# Mutating a minibinder against ribonuclease P protein

Target, the ribonuclease P protein component from Lewinellaceae: MSQRHFSTERLKSRRSIGQLFGPDGRSVAAYPLRVLYRREAGGEMPFGVRAAFVVPKKRFKSAVRRNLLKRRMLEAYRLNKAVFAGTQERCTTEQLQCHLLFMYTGKEAMPYAAIERKMRKLLVQLDGILSQG

Starting binder, 69 residues: SAEDYSDFSRAELRLGITEAAQEYNKLARIYKSGKPGYSKEMILIVMEYFDQYADDLKEALALKEAAEQ

Here is the predicted structure of the unmutated complex.
């Protein structure tokens, strides 16, 4: 099982990020995480799931602390993204892109284990939404 | 972090910085307008992302330019 987060899995496209809000944008939350998500047909190859991570400057002034939390979210995502097997398969078969933007919404920096539990909860929930419908 | 963008060329970094600023400003205008159909919380999340994305690209660009000296 690959746990590597490849560059093609990073959400880098300006257009793709900009489309995460507005009437078509959706979100789910499991404190201390929130994820904006969108599924669309076509777009840049390769098809599949792409994710980005953000920690707000308002609540975490230290860049070191923000990078720590971003690393924790990314690691939790990497180690649990196999939950997305259904969504990944659907994206490949139907030529879809699924774009995710994770935000840390917690009031304090939480330990890795707490973040991982909630990341896995979100990924199960998102796979249910994105692999079907 | 800037390390996530070490595979970008200097041209790609400069373009990304400009585009991130453009997206941030567009979102700020939508936020201030109060346009119906947009979640203010979601707009702020995406604005925060572009702000930090631009910072990471600027740092990555500075590291590439320093490495050439």
């Amino acid at each position: 099982m690959s746990q590597r987060h490849f560059s093609t899995e990073r959400l880098k496209s300006r257009r793709s990020i900009g489309q995460l809000f507005g009437p078509d944008g959706r979100s789910v939350a499991a404190y201390p995480l929130r994820v904006l998500y969108r599924r669309e047909a076509g777009g840049e190859m390769p098809f599949g799931v792409r994710a980005a991570f953000v920690v707000p400057k308002k609540r975490f002034k230290s860049a070191v602390r923000r990078n720590l939390l971003k690393r924790r979210m990314l690691e939790a995502y990497r180690l649990n993204k196999a939950v997305f097997a259904g969504t990944q398969e659907r994206c490949t078969t139907e030529q879809l892109q699924c774009h995710l933007l994770f935000m840390y919404t917690g009031k304090e920096a939480m330990p890795y284990a707490a973040i991982e539990r909630k990341m896995r909860k979100l990924l199960v929930q998102l796979d249910g939404i994105l692999s079907q419908g | 972090s800037a390390e996530d963008y070490s595979d970008f060329s200097r041209a790609e970094l400069r373009l990304g910085i400009t585009e991130a600023a453009q997206e941030y400003n567009k979102l700020a205008r939508i936020y201030k307008s109060g346009k119906p159909g947009y979640s203010k919380e979601m707009i702020l999340i995406v604005m925060e992302y572009f702000d930090q994305y631009a910072d990471d690209l600027k740092e990555a660009l500075a590291l590439k330019e320093a490495a050439e000296q």

The target site includes a helical stretch carrying R14, I17 and F21, strands carrying R34, L36, V54, L101 and M103, a loop from V55 to K57, and nearby K70. The binder meets it with two helices and adjoining loops. All structures and binding outcomes here are computed, not measured.

Mutations are always in the binder. Each variant is built on and compared with the incumbent, the best design so far.

## 1. D4A+Y49R

Predicted affinity for D4A+Y49R: sharply down. The model cannot place this variant reliably. In the incumbent, binder Y49 lies against target I17, A52 and L101 and hydrogen-bonds to the L11 backbone, while D4 makes a backbone hydrogen bond to target R10. Putting a charge into Y49's nonpolar niche is the likelier problem, though neither mutation is tested alone.

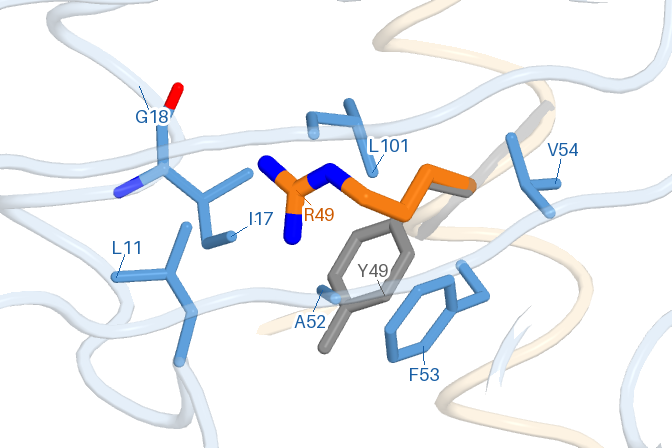
Y49R overlaid on the incumbent's pose near target L11, I17, A52 and L101, with the old side chain gray, the new one orange and target residues blue. Here and below, any dashes link polar atoms that lie close in one sampled model; only those that persist from model to model count as bonds in the text.

## 2. E23Q+Q52E

For E23Q+Q52E, the predicted outcome is a large loss of affinity. Binder position 23 gives up its salt bridge to target R14. Position 52 gains one to target K70 but loses its hydrogen bond to the V55 backbone, which glutamate cannot donate. The pose also shifts, blurring the blame.

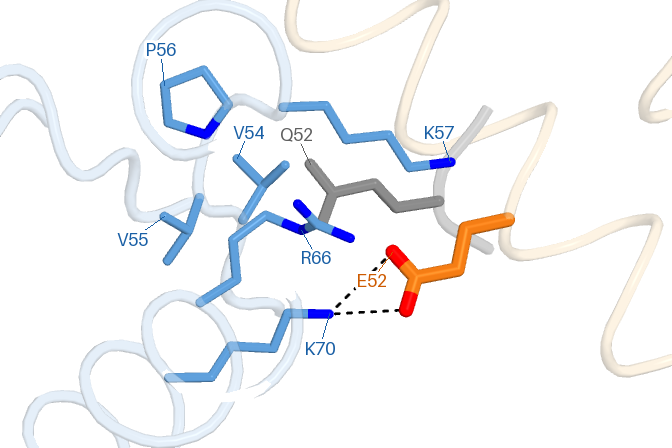
Q52E among target V55, K57 and K70.

## 3. E23D+E48R

If E23D+E48R is introduced, binding is expected to weaken greatly. No dependable pose emerges. Binder E48 had rested on target V54, P56, K57 and M103 and hydrogen-bonded to the K57 backbone. Arginine there may be repelled by this basic loop, and the shorter D23 may fall short of target R14.

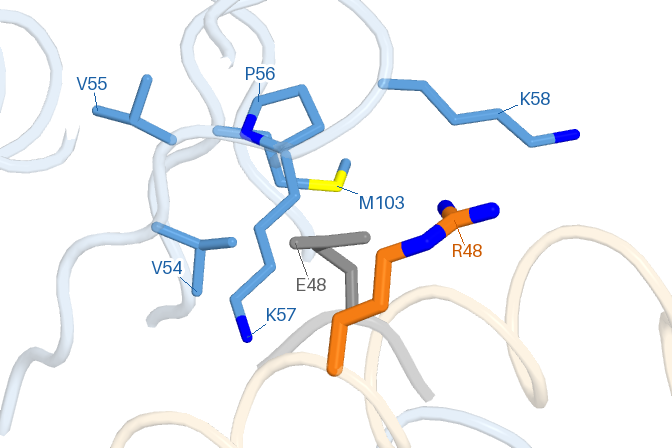
E48R beside target V54, P56, K57 and M103.

## 4. E23I+E41R

Incorporating E23I+E41R leaves predicted affinity about the same. Binder I23 and R41 still touch target R14 and R34, respectively, but both salt bridges are gone and R41 faces a like charge. Neither bridge seems essential. The starting design remains the incumbent.

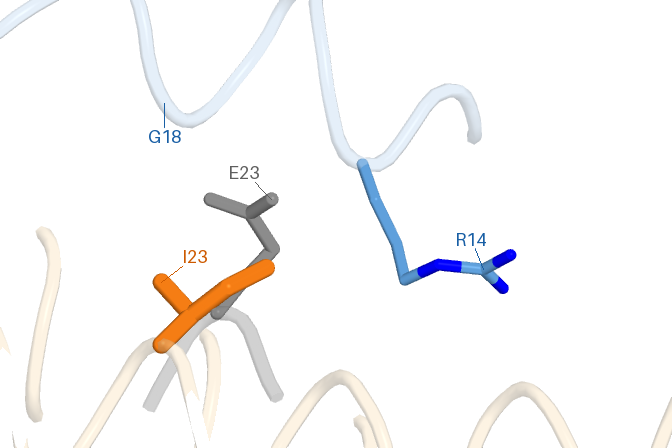
E23I near target R14 and G18.

## 5. Q52D

Predicted affinity for Q52D: flat. The binder trades its hydrogen bonds to target V55 and K70 for a salt bridge to K70, apparently an even exchange. An acid is therefore tolerated here, so charge alone is unlikely to explain variant 2.

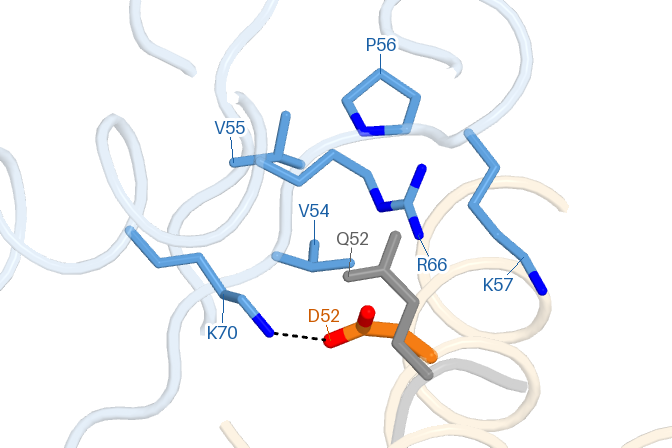
Q52D among target V55, K57 and K70.

## 6. F8A+Q52R

The prediction for F8A+Q52R is a steep loss of affinity. The pose becomes uncertain. Alanine removes the binder ring that leaned on target K12, while arginine brings positive charge toward target K57 and K70. Either could contribute.

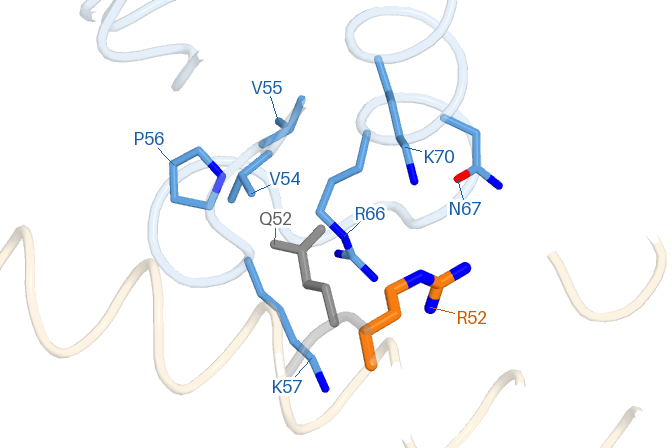
Q52R near target K57, R66 and K70.

## 7. K26D+Y38N

With K26D+Y38N, modelled binding weakens. Binder K26 no longer crowds target R14 with a like charge, but D26 finds no lasting partner. N38 also loses touch with the target, whereas Y38 covered F21, G22 and P23. Losing that cover plausibly outweighs any electrostatic relief.

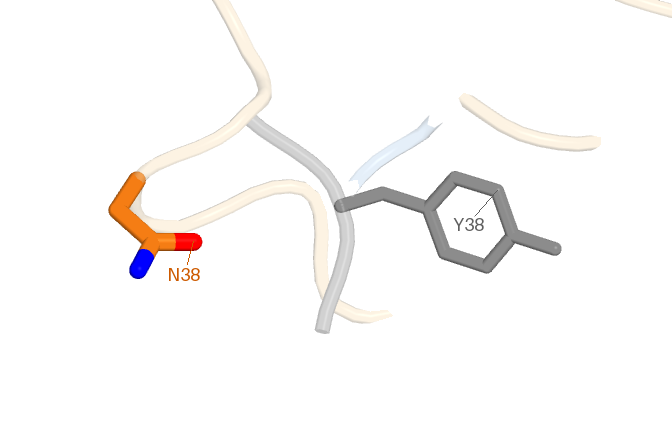
Y38N, with the old binder overlaid on the new pose and no target residue close enough to draw.

## 8. D4N+Y38F

Incorporating D4N+Y38F reduces predicted affinity. Binder position 4 lets go of target R10. In a shifted pose, F38 keeps target F21 but leaves G22 and P23 for G25, R26 and L36. The tyrosine hydroxyl may help keep the ring at the exposed edge, though D4N confounds that reading.

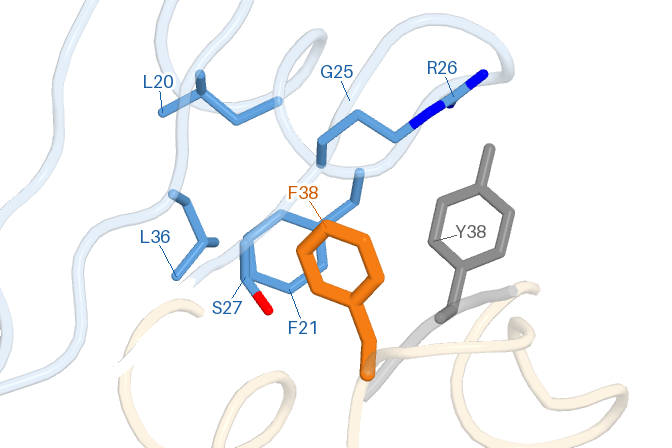
Y38F near target F21, G25, R26 and L36, with the old binder overlaid on the new pose.

## 9. Y53M

Predicted affinity for Y53M: essentially unchanged. Either side chain only grazes target K12, so little seems to be at stake in this pose. New contacts between the binder's N-terminal region and target R4 bring no net gain.

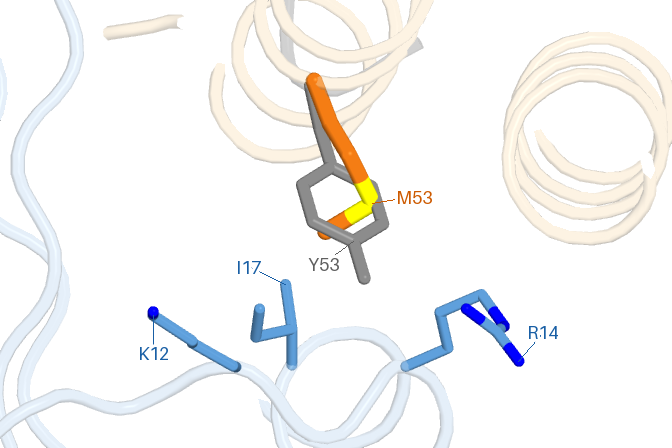
Y53M near target K12, R14 and I17.

## 10. I30N+E41I

For I30N+E41I, the predicted outcome is a loss of affinity. Binder N30 largely withdraws from target F21, and I41 from target R34. Since variant 4 tolerates losing the R34 salt bridge, suspicion falls more on replacing the nonpolar partner of F21 with an amide.

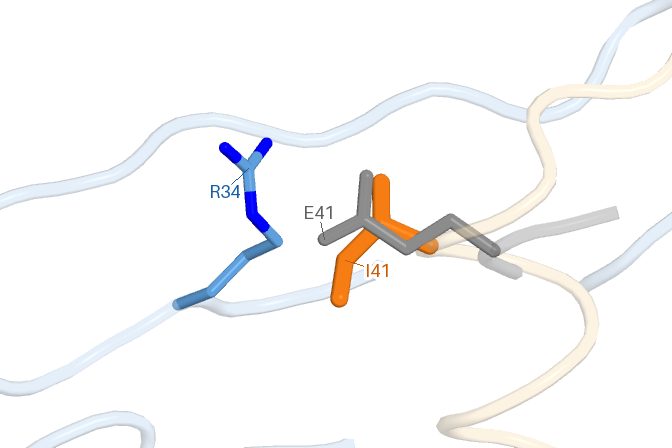
E41I beside target R34.

## 11. E19Q+E41L

If E19Q+E41L is introduced, binding is expected to stay about the same. Binder Q19 adds a hydrogen bond to target R14, and L41 replaces the R34 salt bridge with packing. Position 41 again looks permissive. The incumbent is still the starting design.

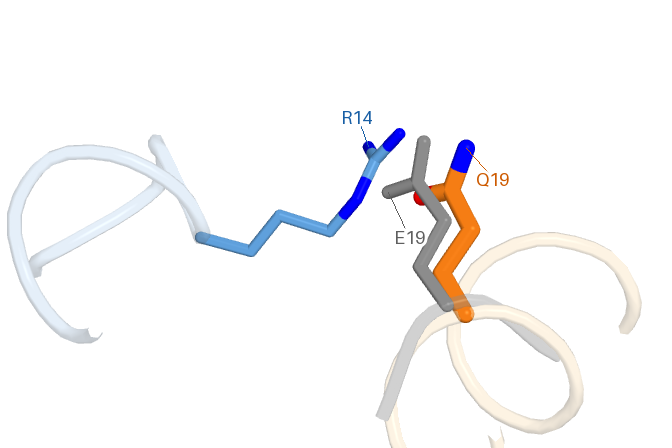
E19Q beside target R14.

## 12. E23Q+M42H

Incorporating E23Q+M42H boosts predicted affinity. Binder M42 had packed against target F21, G25, R26 and L36. H42 keeps R26 and L36 and adds a hydrogen bond to S27, while Q23 gives up the R14 salt bridge. A ring that both packs and hydrogen-bonds may suit this partly polar strand, although M42H is not isolated. This variant becomes the incumbent.

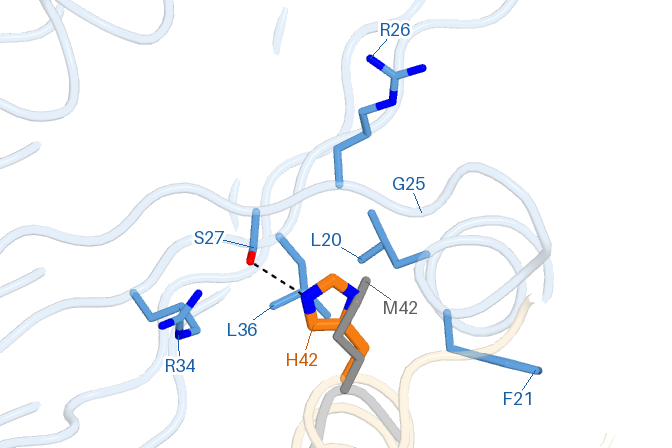
M42H among target F21, R26, S27 and L36.

## 13. D4V+Q52K

Predicted affinity for D4V+Q52K: down. Binder V4 picks up contact with target R10, but K52 loses the hydrogen bonds to target V55 and K70 and sets its charge beside K70. As in variant 6, a basic residue at 52 looks poorly matched.

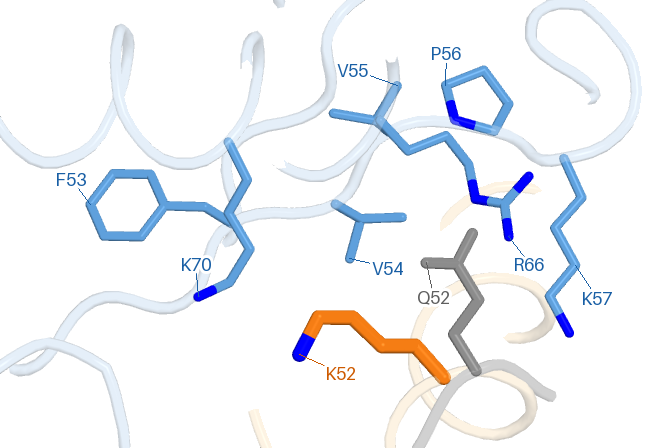
Q52K among target V55, K57 and K70.

## 14. I30V+L63E

The prediction for I30V+L63E is a gain of affinity. The smaller binder V30 still meets target F21, binder K26 joins it there, and V46 reaches target L20. Position 63 has no persistent target contact before or after. Closer seating around F21 or added negative charge facing a basic target could be responsible. Both mutations carry forward.

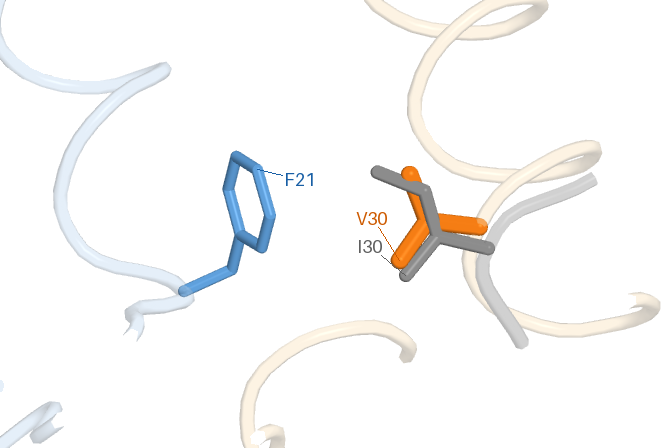
I30V against target F21.

## 15. L27G

With L27G, modelled binding improves. Binder position 27 all but loses contact with target F21, yet binder E19 forms a salt bridge to target R14 and G37 makes a backbone hydrogen bond with target D24. Glycine usually destabilizes helices, but removing bulk here may let the binder settle closer. This is the new incumbent.

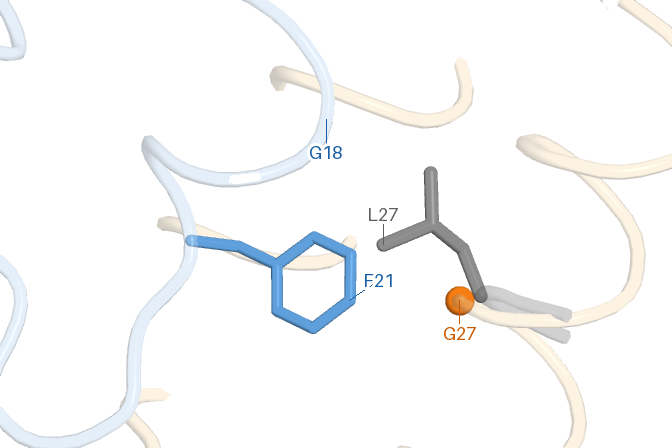
L27G near target G18 and F21.

## 16. G27L+D51A

Incorporating G27L+D51A greatly reduces predicted affinity. Leucine returns to target F21, while binder K26 and H42 lose their contacts with that ring, consistent with crowding. A51 also forfeits the salt bridge to target K57. The reversal undoes the previous gain, and the size of the drop suggests the bridge matters too.

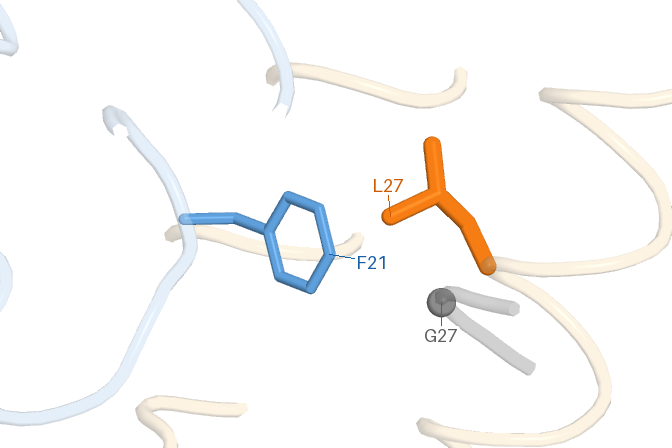
G27L against target F21.

## 17. Q52M

Predicted affinity for Q52M: sharply down. This single mutation leaves no reliable pose. Binder Q52 had hydrogen-bonded to the target V55 backbone and packed against K57. Methionine is similar in size but lacks the amide and, unlike the tolerated aspartate, cannot pair with target K70. The position appears to need a suitable polar group.

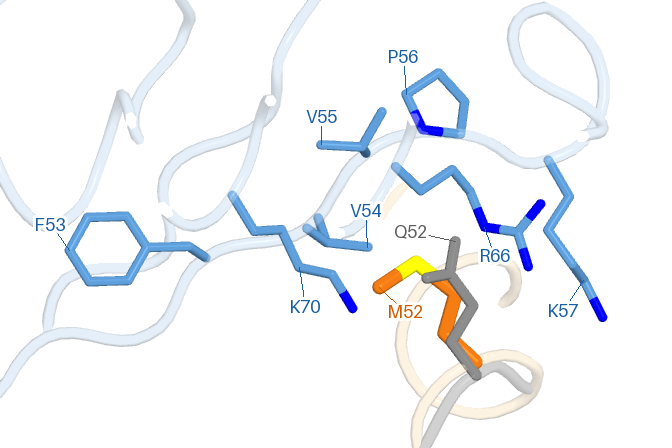
Q52M overlaid on the incumbent's pose near target V55, K57 and K70.

## 18. G16K+Y38M

For G16K+Y38M, the predicted outcome is a loss of affinity. Binder M38 keeps target G22 and P23 but misses F21, which V30 also leaves. K16 only brushes the target, and binder E19 switches its salt bridge from target R14 to R15. Thinner cover over F21 is one plausible cause.

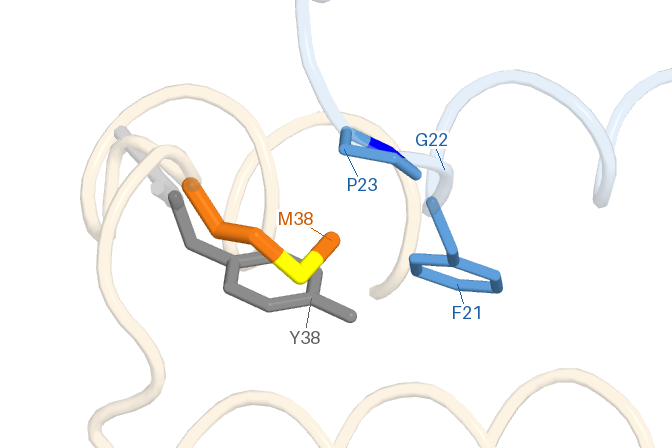
Y38M beside target F21, G22 and P23.

## 19. A20N+Y38H

If A20N+Y38H is introduced, binding is expected to weaken greatly. Binder N20 gains contact with target R14, and H38 hydrogen-bonds to the target G22 backbone. However, binder positions 30, 38 and 42 all leave target F21, and the G37 bond to target D24 disappears. The new contacts seem poor compensation.

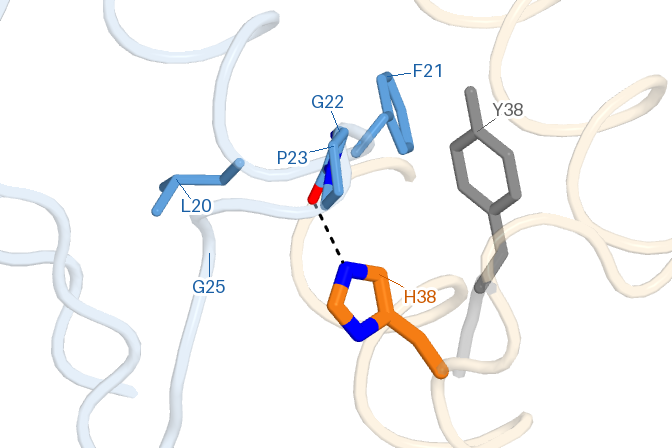
Y38H near target F21, G22, P23 and G25.

## Final design

The best design is variant 15, carrying E23Q+L27G+I30V+M42H+L63E. Its modelled interface is confident, and its predicted binding is far better than the start's.

Final sequence: SAEDYSDFSRAELRLGITEAAQQYNKGARVYKSGKPGYSKEHILIVMEYFDQYADDLKEALAEKEAAEQ

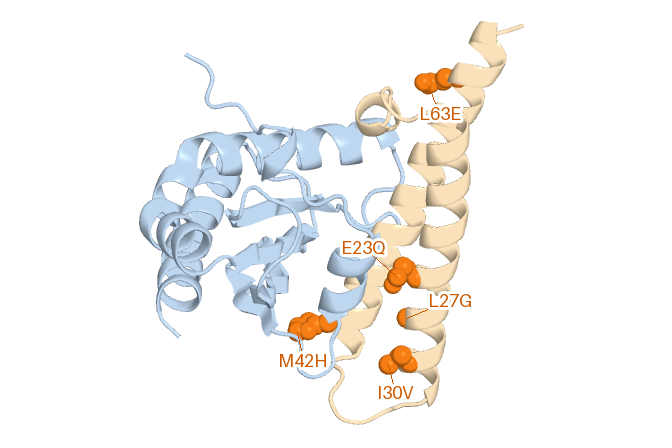
The final complex, with the target pale blue, the binder pale orange and side chains that differ from the start as orange spheres.

## What this target wants

The predictions favor enclosing target F21 without crowding it, using binder K26, V30, Y38, H42, I43 and V46, with glycine at 27. Every variant replacing Y38 fares worse, though each carries a second mutation. H42 also supplies a hydrogen bond to target S27.

Nonpolar and aromatic side chains at binder 45, 49 and 50 cover the patch formed by target I17, L36, V54, L101 and M103. Of these, only Y49 is varied, in a double mutant.

Along the basic target loop around K57, the predictions favor binder E48, D51 and D55, with glutamine at 52, or aspartate as tolerated in the starting design. E19 pairs with target R14, while the salt bridges from binder 23 and 41 appear dispensable.

They disfavor methionine at 52, restoring leucine at 27 and, on the weaker evidence of paired mutations, positive charge at 48, 49 or 52 and polar replacements that uncover target F21.